# Fitting a nanobody to a TfoX N-terminal domain

How do you grip a surface that mixes oily side chains with groups that want polar partners? The site on this TfoX N-terminal domain-containing protein offers methionines, leucines and aromatic rings across its strands and loops, with lysines alongside. A binder has to cover greasy surface without stranding a charge or a hydroxyl away from water.

The target sequence: MPAPLPDYVTHSVELLSPLGAVRILRMFGGFGLYVDDVFMALVANEQLYLKADDTTRGRFEAAGCRPFVYEGGSKTVTMSYWTAPDDALESPALMLPWARLAFEAGLRARAAKTRTKRPPTRGKSSS

The starting nanobody: QVQLVESGGGLVQPGRSLRLSCAASGYEIDAFDTAWYRQAPGKQRELVASITDGGSTNYADSVKGRFTISRDNGKNTVYLQMNSLKPEDTAVYYCNVRLGNYWGQGTQVTVSS

Residues are numbered sequentially along each chain, not by an antibody scheme, and CDR1, CDR2 and CDR3 are the nanobody's binding loops. Every structure and outcome here reflects how a prediction model sees the interface, and none comes from the lab. At each step, a script makes one or more swaps in the baseline, the best design so far.

## Tyrosine 59 to valine, arginine 98 to tryptophan

Do Val59 and Trp98 make a better binder, a worse one or an equivalent one? A worse one, the model predicts.

Arg98 in CDR3 rests against the target's Tyr70 and Met79, while Tyr59 in CDR2 has no stable contact. The variant cannot be placed reliably on the target. Position 98 is the likelier culprit, though the swaps are not tested separately.

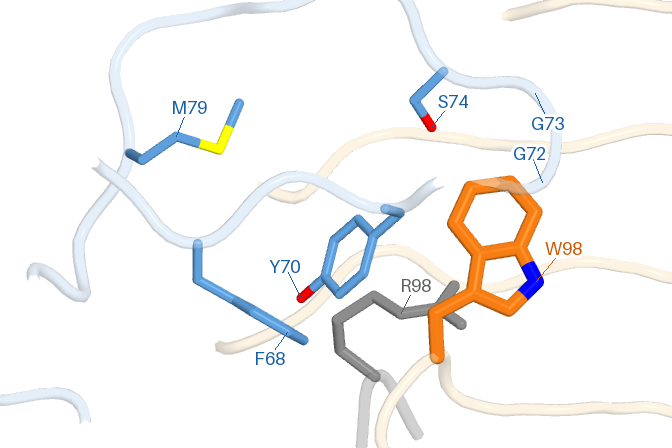
Arginine 98 to tryptophan, with the old side chain gray, the new one orange, and target residues including Tyr70 and Met79 blue. Dashes in these pictures mark polar contacts in a single prediction; the text follows the consensus of the predictions, so the two can differ.

## Glutamate 28 to aspartate

Suppose we swap in Asp28: is that an upgrade for binding? No, the prediction is more of a wash.

Glu28 in CDR1 only grazes target Tyr34. The shorter aspartate forms a salt bridge with target Lys113, but that brings no clear benefit, perhaps because water competes for both charges. Glutamate stays.

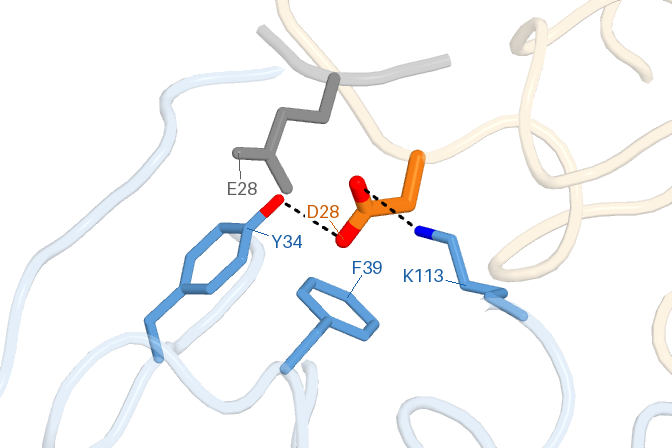
Glutamate 28 to aspartate, beside target Tyr34, Phe39 and Lys113.

## Arginine 98 to phenylalanine

What's the verdict on Phe98? Unfavorable: weaker predicted binding.

Arginine's flexible chain lies against target Tyr70 and Met79, and with a ring in its place the model finds no convincing arrangement. Together with the tryptophan result, this suggests that rigid aromatic bulk fits poorly at this CDR3 position.

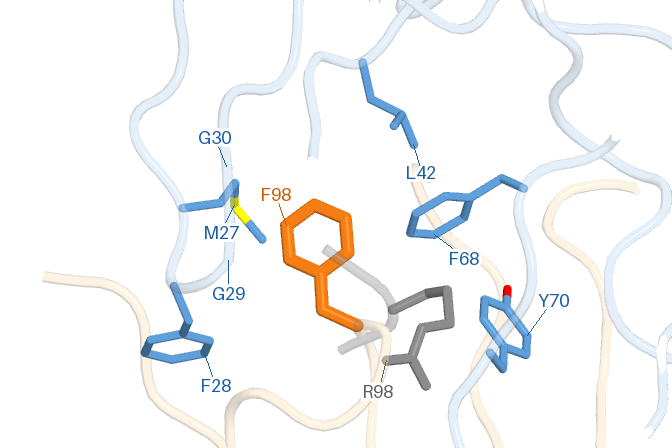
Arginine 98 to phenylalanine, with target residues including Phe68 and Tyr70.

## Alanine 31 to valine

Is the binder better, worse or equivalent with Val31? Equivalent, as modelled.

The nanobody shifts on the target, yet this CDR1 residue keeps doing the same job, touching target Phe39 and hydrogen bonding through its backbone to target Tyr81. The extra methyl groups find no new partner, and the baseline stands.

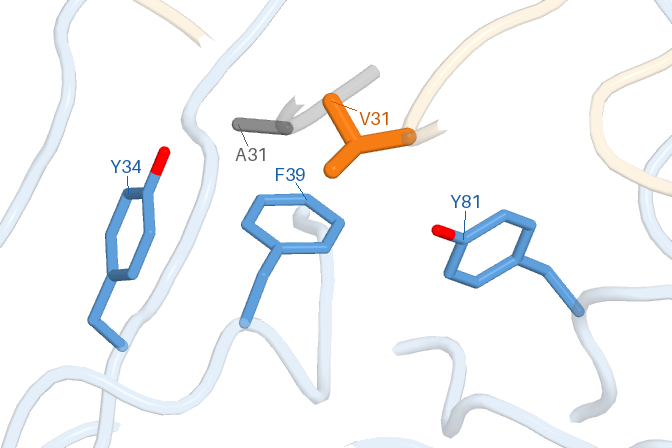
Alanine 31 to valine, near target Tyr34, Phe39 and Tyr81.

## Alanine 31 to tyrosine

Would Tyr31 be an upgrade? Yes, a predicted upgrade for binding.

Tyrosine keeps alanine's contacts with target Phe39 and Tyr81, and also reaches target Tyr34, both packing against it and forming a hydrogen bond. A long aromatic side chain with a polar tip seems to supply what valine cannot. Elsewhere, the binder's Val2, Leu4 and Tyr27 settle against target Phe28. Tyr31 joins the baseline.

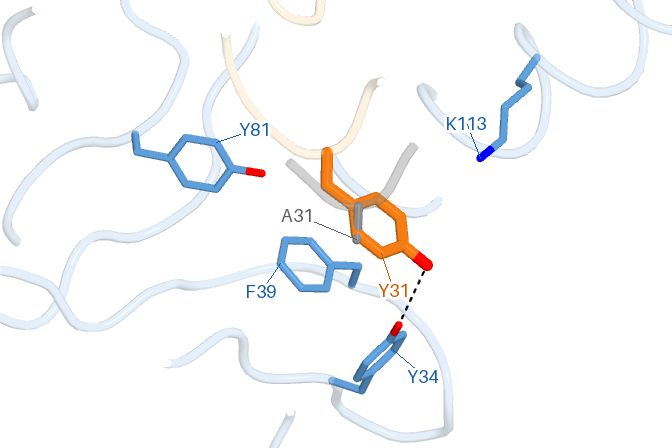
Alanine 31 to tyrosine, among target Tyr34, Phe39, Tyr81 and Lys113.

## Phenylalanine 32 to isoleucine, aspartate 33 to tyrosine

How does binding fare with Ile32 and Tyr33? Unfavorably: it is predicted to be far weaker.

In CDR1, Phe32 sits against the target's oily Met27, Phe39 and Leu42, while Asp33 touches and hydrogen bonds to target Tyr70. The variant has no dependable placement. Isoleucine may underfill the patch, or tyrosine may crowd its neighbors.

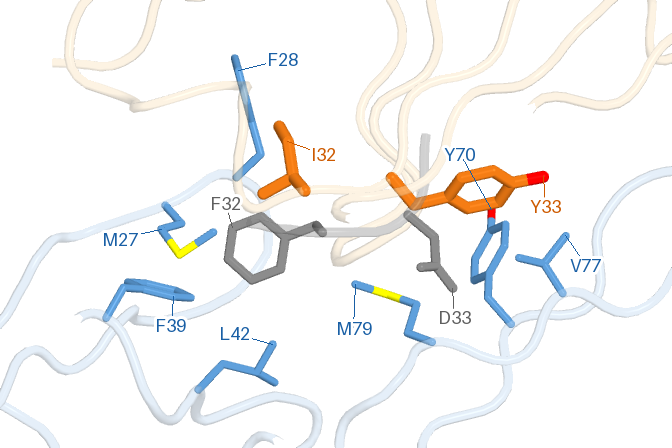
Phenylalanine 32 to isoleucine and aspartate 33 to tyrosine, with target Met27, Phe39, Leu42 and Tyr70.

## Serine 50 to tyrosine, aspartate 53 to glycine

Better, worse or equivalent with Tyr50 and Gly53 in CDR2? Worse, by the model's estimate.

Position 50 merely trades a glancing touch on target Val77 for one on Thr76. Glycine, however, gives up Asp53's salt bridge to target Lys51 and hydrogen bond to target Ser80. That loss, possibly with a floppier loop, is the more plausible cause.

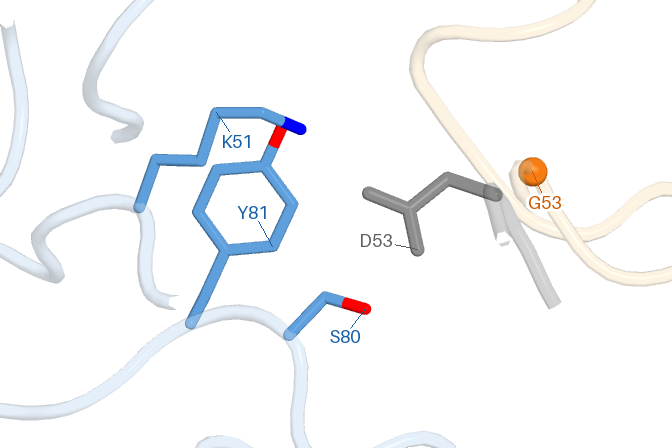
Aspartate 53 to glycine, near target Lys51, Ser80 and Tyr81.

## Serine 56 to asparagine

Suppose Asn56 goes in: does binding improve? No, it is computed to be about the same.

Neither side chain holds on to the target from this CDR2 position. The binder's Asp53 loses its salt bridge to target Lys51 at no evident cost, hinting that this charge pair is dispensable. Serine stays.

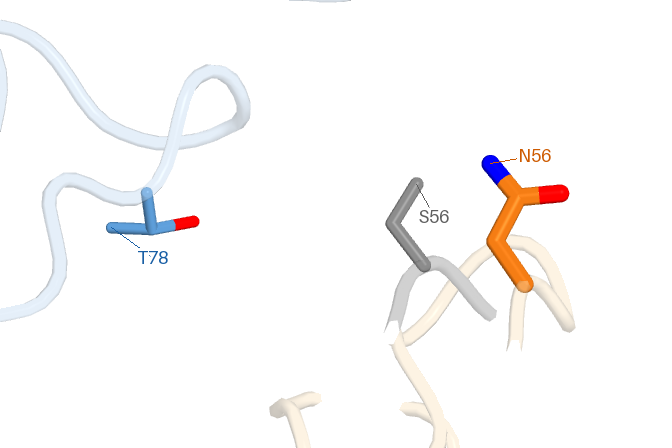
Serine 56 to asparagine, shown with target Thr78.

## Threonine 34 to leucine, isoleucine 51 to leucine, leucine 99 to methionine

What's the verdict on these swaps together? Unfavorable, with much weaker binding expected.

Leu99 in CDR3 nestles against target Met27, Gly30 and Leu42. The binder's Thr34 in CDR1 and Ile51 in CDR2 make no lasting target contact, but may support the loops. The model cannot settle on a complex, so the contacts cannot assign blame.

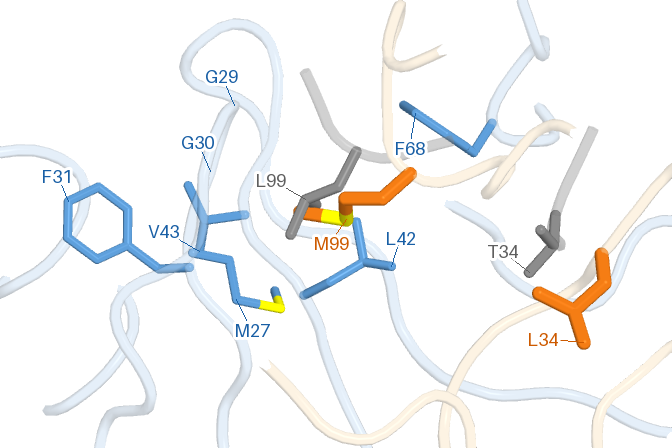
Leucine 99 to methionine and threonine 34 to leucine, with target Met27, Gly30 and Leu42.

## Tyrosine 27 to alanine, phenylalanine 32 to tryptophan

Do Ala27 and Trp32 leave the binder better, worse or unchanged? Far worse, in the prediction.

Both swaps alter CDR1 rings: Tyr27 lies on target Met27 and Phe28, and Phe32 on target Met27, Phe39 and Leu42. No trustworthy fit emerges. Alanine could leave a gap, tryptophan could overfill its space, or both.

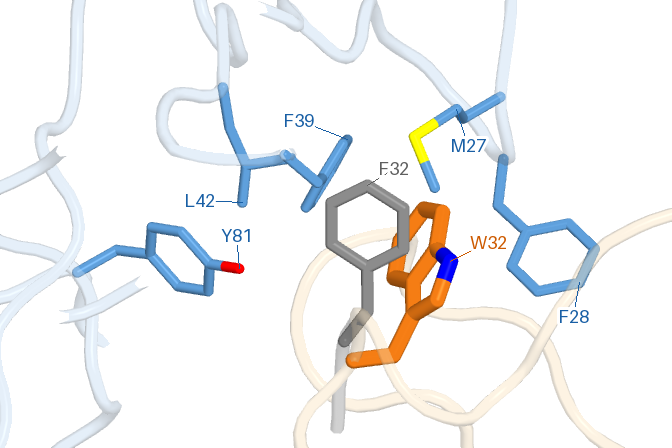
Phenylalanine 32 to tryptophan, with target Met27, Phe39 and Leu42.

## Glutamate 28 to glutamine, tyrosine 31 to isoleucine, isoleucine 51 to proline

Would this trio be an upgrade? No, a large predicted downgrade.

In this baseline, Glu28 pairs with target Lys113, and glutamine removes the charge. Isoleucine lacks the ring and hydroxyl that Tyr31 offers target Tyr34, while proline may distort the backbone at the start of CDR2. Any of these could explain why the variant's placement becomes uncertain.

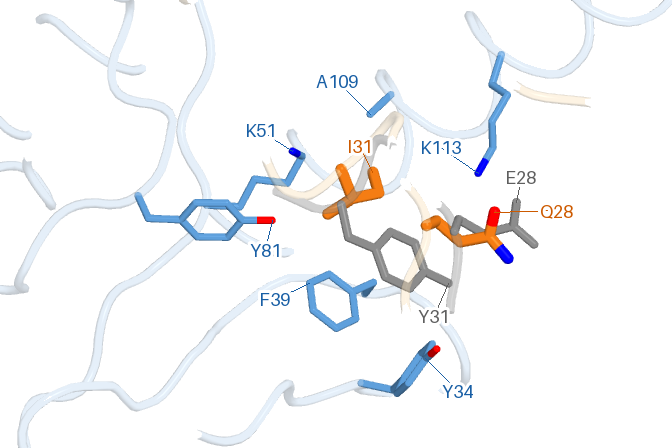
Tyrosine 31 to isoleucine and glutamate 28 to glutamine, laid onto the earlier design's pose beside target Tyr34, Phe39 and Lys113.

## Glycine 100 to arginine

Where does Arg100 leave binding? Much weaker, according to the model.

Gly100 in CDR3 just brushes target Phe28, and with arginine there the binder finds no clear seat. A long, charged side chain may be a poor match for that hydrophobic ring, though there are no reliable new contacts to confirm it.

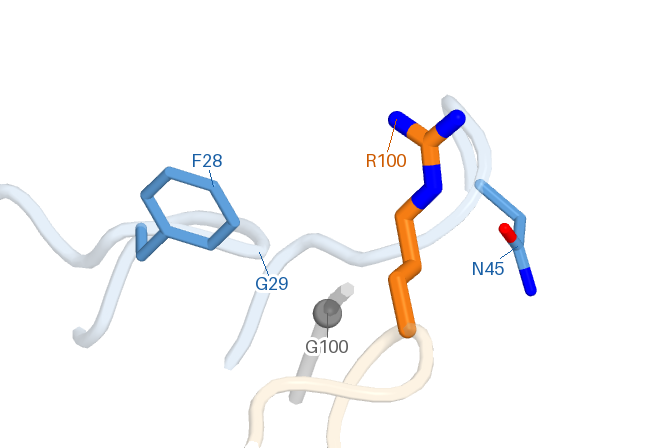
Glycine 100 to arginine, with target Phe28, Gly29 and Asn45.

## Tyrosine 27 to valine

Is Val27 better, worse or equivalent? Far worse for predicted binding.

This swap alone is enough to leave the model unsure where the nanobody sits. Short, branched valine probably cannot replace the ring's coverage of target Met27 and Phe28, or its support for CDR1. The earlier variant containing Ala27 fits the same reading.

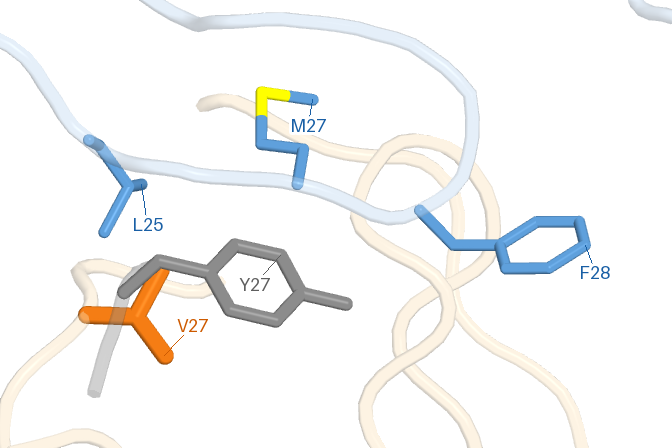
Tyrosine 27 to valine, with target Leu25, Met27 and Phe28.

## Aspartate 33 to valine, arginine 98 to leucine

Suppose we swap in Val33 and Leu98: an upgrade? Yes, binding is expected to improve.

Asp33 and Arg98 both touch target Tyr70, with hydrogen bonds from the aspartate to that tyrosine and from the arginine to the backbone of target Glu71. Those bonds give way to greasy contacts: Val33 meets target Val77 and Met79, and Leu98 meets target Tyr70 and Val77. The binder's Phe32 also reaches Met79, and its Asp53 now bonds to the backbone of target Ser80.

This patch appears to prefer nonpolar cover, though neither swap can claim the credit alone. Both enter the baseline.

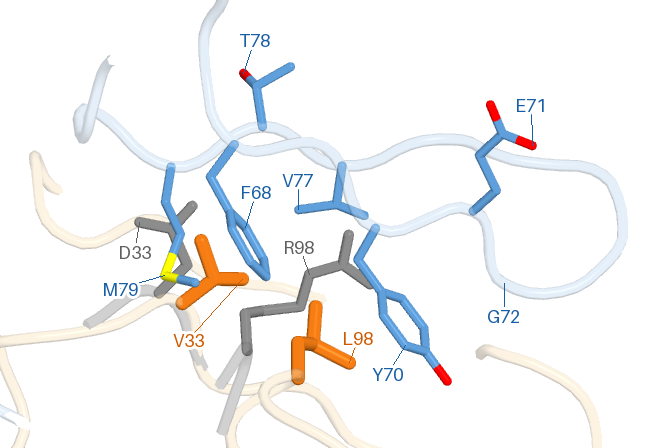
Aspartate 33 to valine and arginine 98 to leucine, near target Tyr70, Val77 and Met79.

## Tyrosine 31 to valine, valine 33 to threonine, leucine 98 to arginine

What's the binding verdict on this combination? Unfavorable: the model expects a weaker hold.

Val31 loses the tyrosine's grip on target Tyr34. Thr33 leaves target Val77 and Met79 to bond with Tyr70, and Arg98 regains its bond to the backbone of target Glu71. The nanobody shifts, and its Val2 and Leu4 come off target Phe28. The added hydrogen bonds apparently do not repay the lost packing.

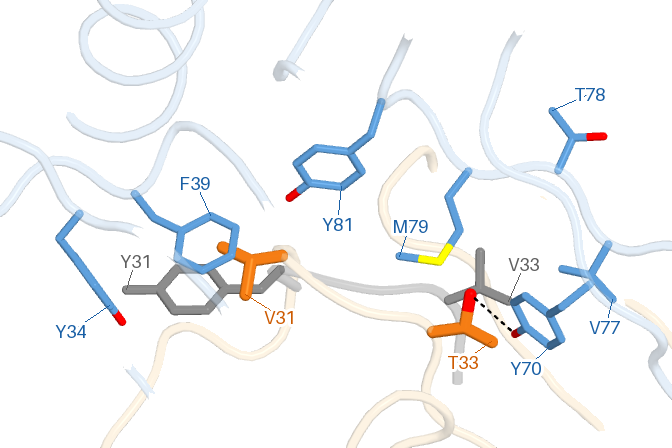
Tyrosine 31 to valine and valine 33 to threonine, with target Tyr34, Tyr70, Val77 and Met79.

## Aspartate 53 to leucine

Does Leu53 give a better, worse or equivalent binder? A far worse one, as computed.

Asp53 in CDR2 touches target Ser80 and hydrogen bonds to its backbone. Leucine has a similar branched shape but no side-chain oxygen to accept that bond, and the complex becomes ill-defined. As the glycine variant also suggests, this spot seems to need a polar partner.

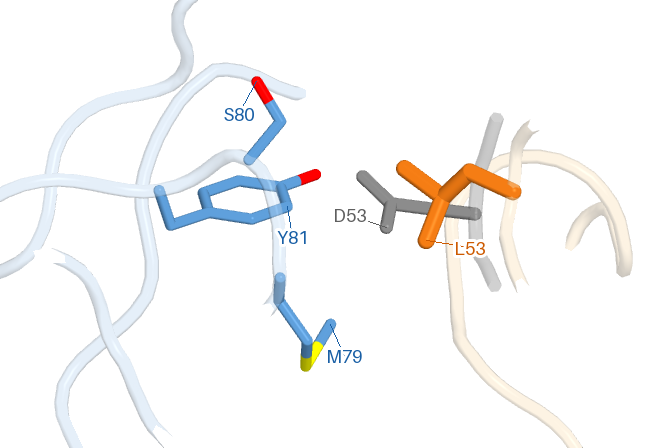
Aspartate 53 to leucine, with target Met79, Ser80 and Tyr81.

## Leucine 98 to arginine, glycine 100 to tryptophan, asparagine 101 to glutamine

Would these CDR3 swaps be an upgrade? Yes, the prediction is for stronger binding.

Where Gly100 has no firm contact, tryptophan lies against target Met27 and Phe28. Gln101 skims Phe28, which asparagine does not reach, and Arg98 keeps leucine's contact with target Tyr70 but not Val77. Elsewhere, the binder's Val33, Asp53 and Asn73 gain contacts with target Tyr70, Met79 and Lys113 respectively, while its Val2 and Tyr27 leave Met27 and its Leu4 leaves Phe28.

Tryptophan's broad ring on an oily patch is the likeliest contributor, but it is never tested alone. All three swaps carry forward.

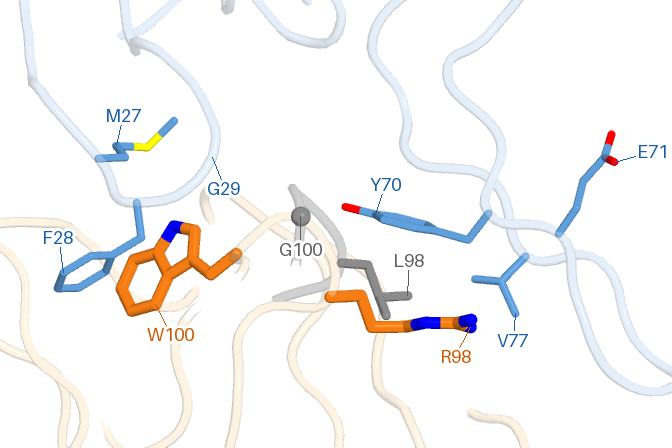
Leucine 98 to arginine and glycine 100 to tryptophan, near target Met27, Phe28 and Tyr70.

## Tyrosine 31 to valine, leucine 99 to tryptophan

What do Val31 and Trp99 do for binding? They are predicted to weaken it sharply.

Leu99 now touches target Phe68 and Tyr70, and its backbone hydrogen bonds to the latter. Tryptophan spreads farther, onto target residues including Leu42, Val43 and Ala44, but loses that bond. Val31 again lets go of target Tyr34. The binder's Glu28 turns to Tyr34, giving up its salt bridge to target Lys113, and Asp30 stops packing against that lysine. Touching more of the target does not guarantee a better fit.

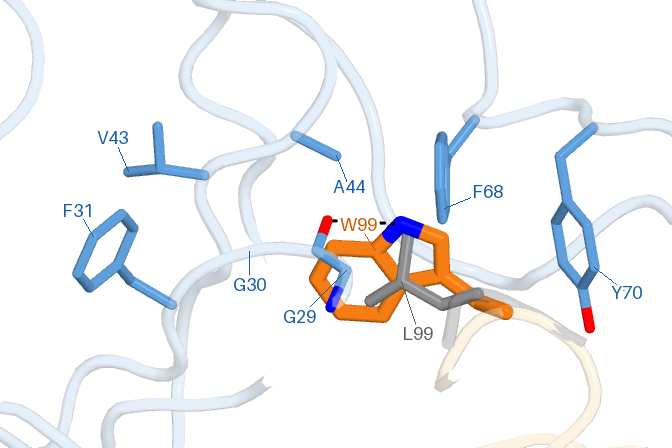
Leucine 99 to tryptophan, among target Val43, Ala44, Phe68 and Tyr70.

## Tyrosine 31 to alanine, valine 33 to serine

Better, worse or equivalent with Ala31 and Ser33? Far worse, the model predicts.

Alanine keeps the contacts with target Phe39 and Tyr81 but cannot reach Tyr34. Where valine presses on target Tyr70, Val77 and Met79, serine only grazes Tyr70 and Met79. Both swaps thin out CDR1's packing, which probably accounts for the drop.

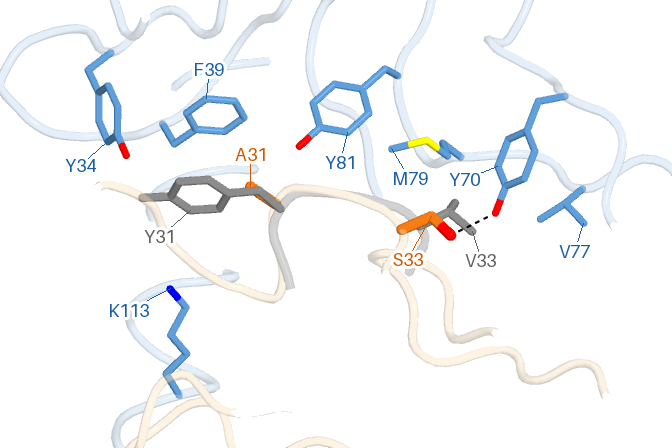
Tyrosine 31 to alanine and valine 33 to serine, with target Tyr34, Tyr70, Val77 and Met79.

## The resulting design

The best design carries alanine 31 to tyrosine, aspartate 33 to valine, glycine 100 to tryptophan and asparagine 101 to glutamine, with position 98 back at arginine. It is predicted to bind far better than the start, through a confidently modelled interface.

Its sequence: QVQLVESGGGLVQPGRSLRLSCAASGYEIDYFVTAWYRQAPGKQRELVASITDGGSTNYADSVKGRFTISRDNGKNTVYLQMNSLKPEDTAVYYCNVRLWQYWGQGTQVTVSS

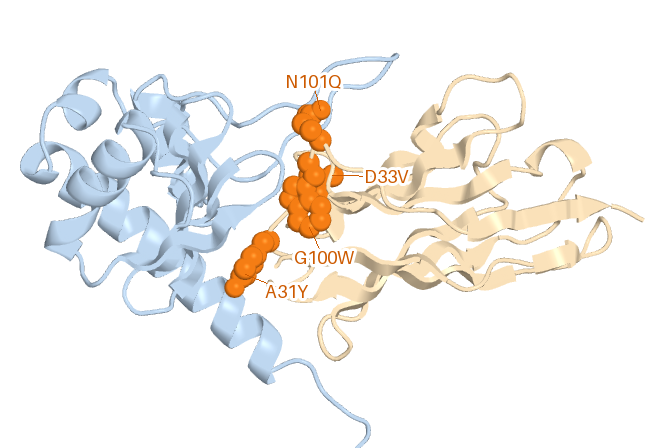
The whole final complex, with the target pale blue, the binder pale orange and side chains that differ from the start as orange spheres.

## What this target wants

The predictions favor a hydrophobic center built largely from CDR1: tyrosine at 31 to reach target Tyr34, phenylalanine at 32 against target Met27, Phe39, Leu42 and Met79, and a compact nonpolar valine at 33 for target Tyr70, Val77 and Met79. In CDR3, they favor leucine at 99 beside target Phe68 and Tyr70, tryptophan at 100 over target Met27 and Phe28, and arginine or leucine at 98. The evidence for positions 32, 33, 99 and 100 being best served by these residues comes from combined swaps, so it is less certain than that for Tyr31.

Around that center, the favored design keeps Asp53 bonded to the backbone of target Ser80, and Glu28 and Asp30 paired with target Lys113. The predictions argue against aromatic bulk at 98, arginine at 100, a small side chain at 27 or 31, and a greasy one at 53. Added hydrophobic surface seems to pay only where its shape fits and the important polar partners stay satisfied.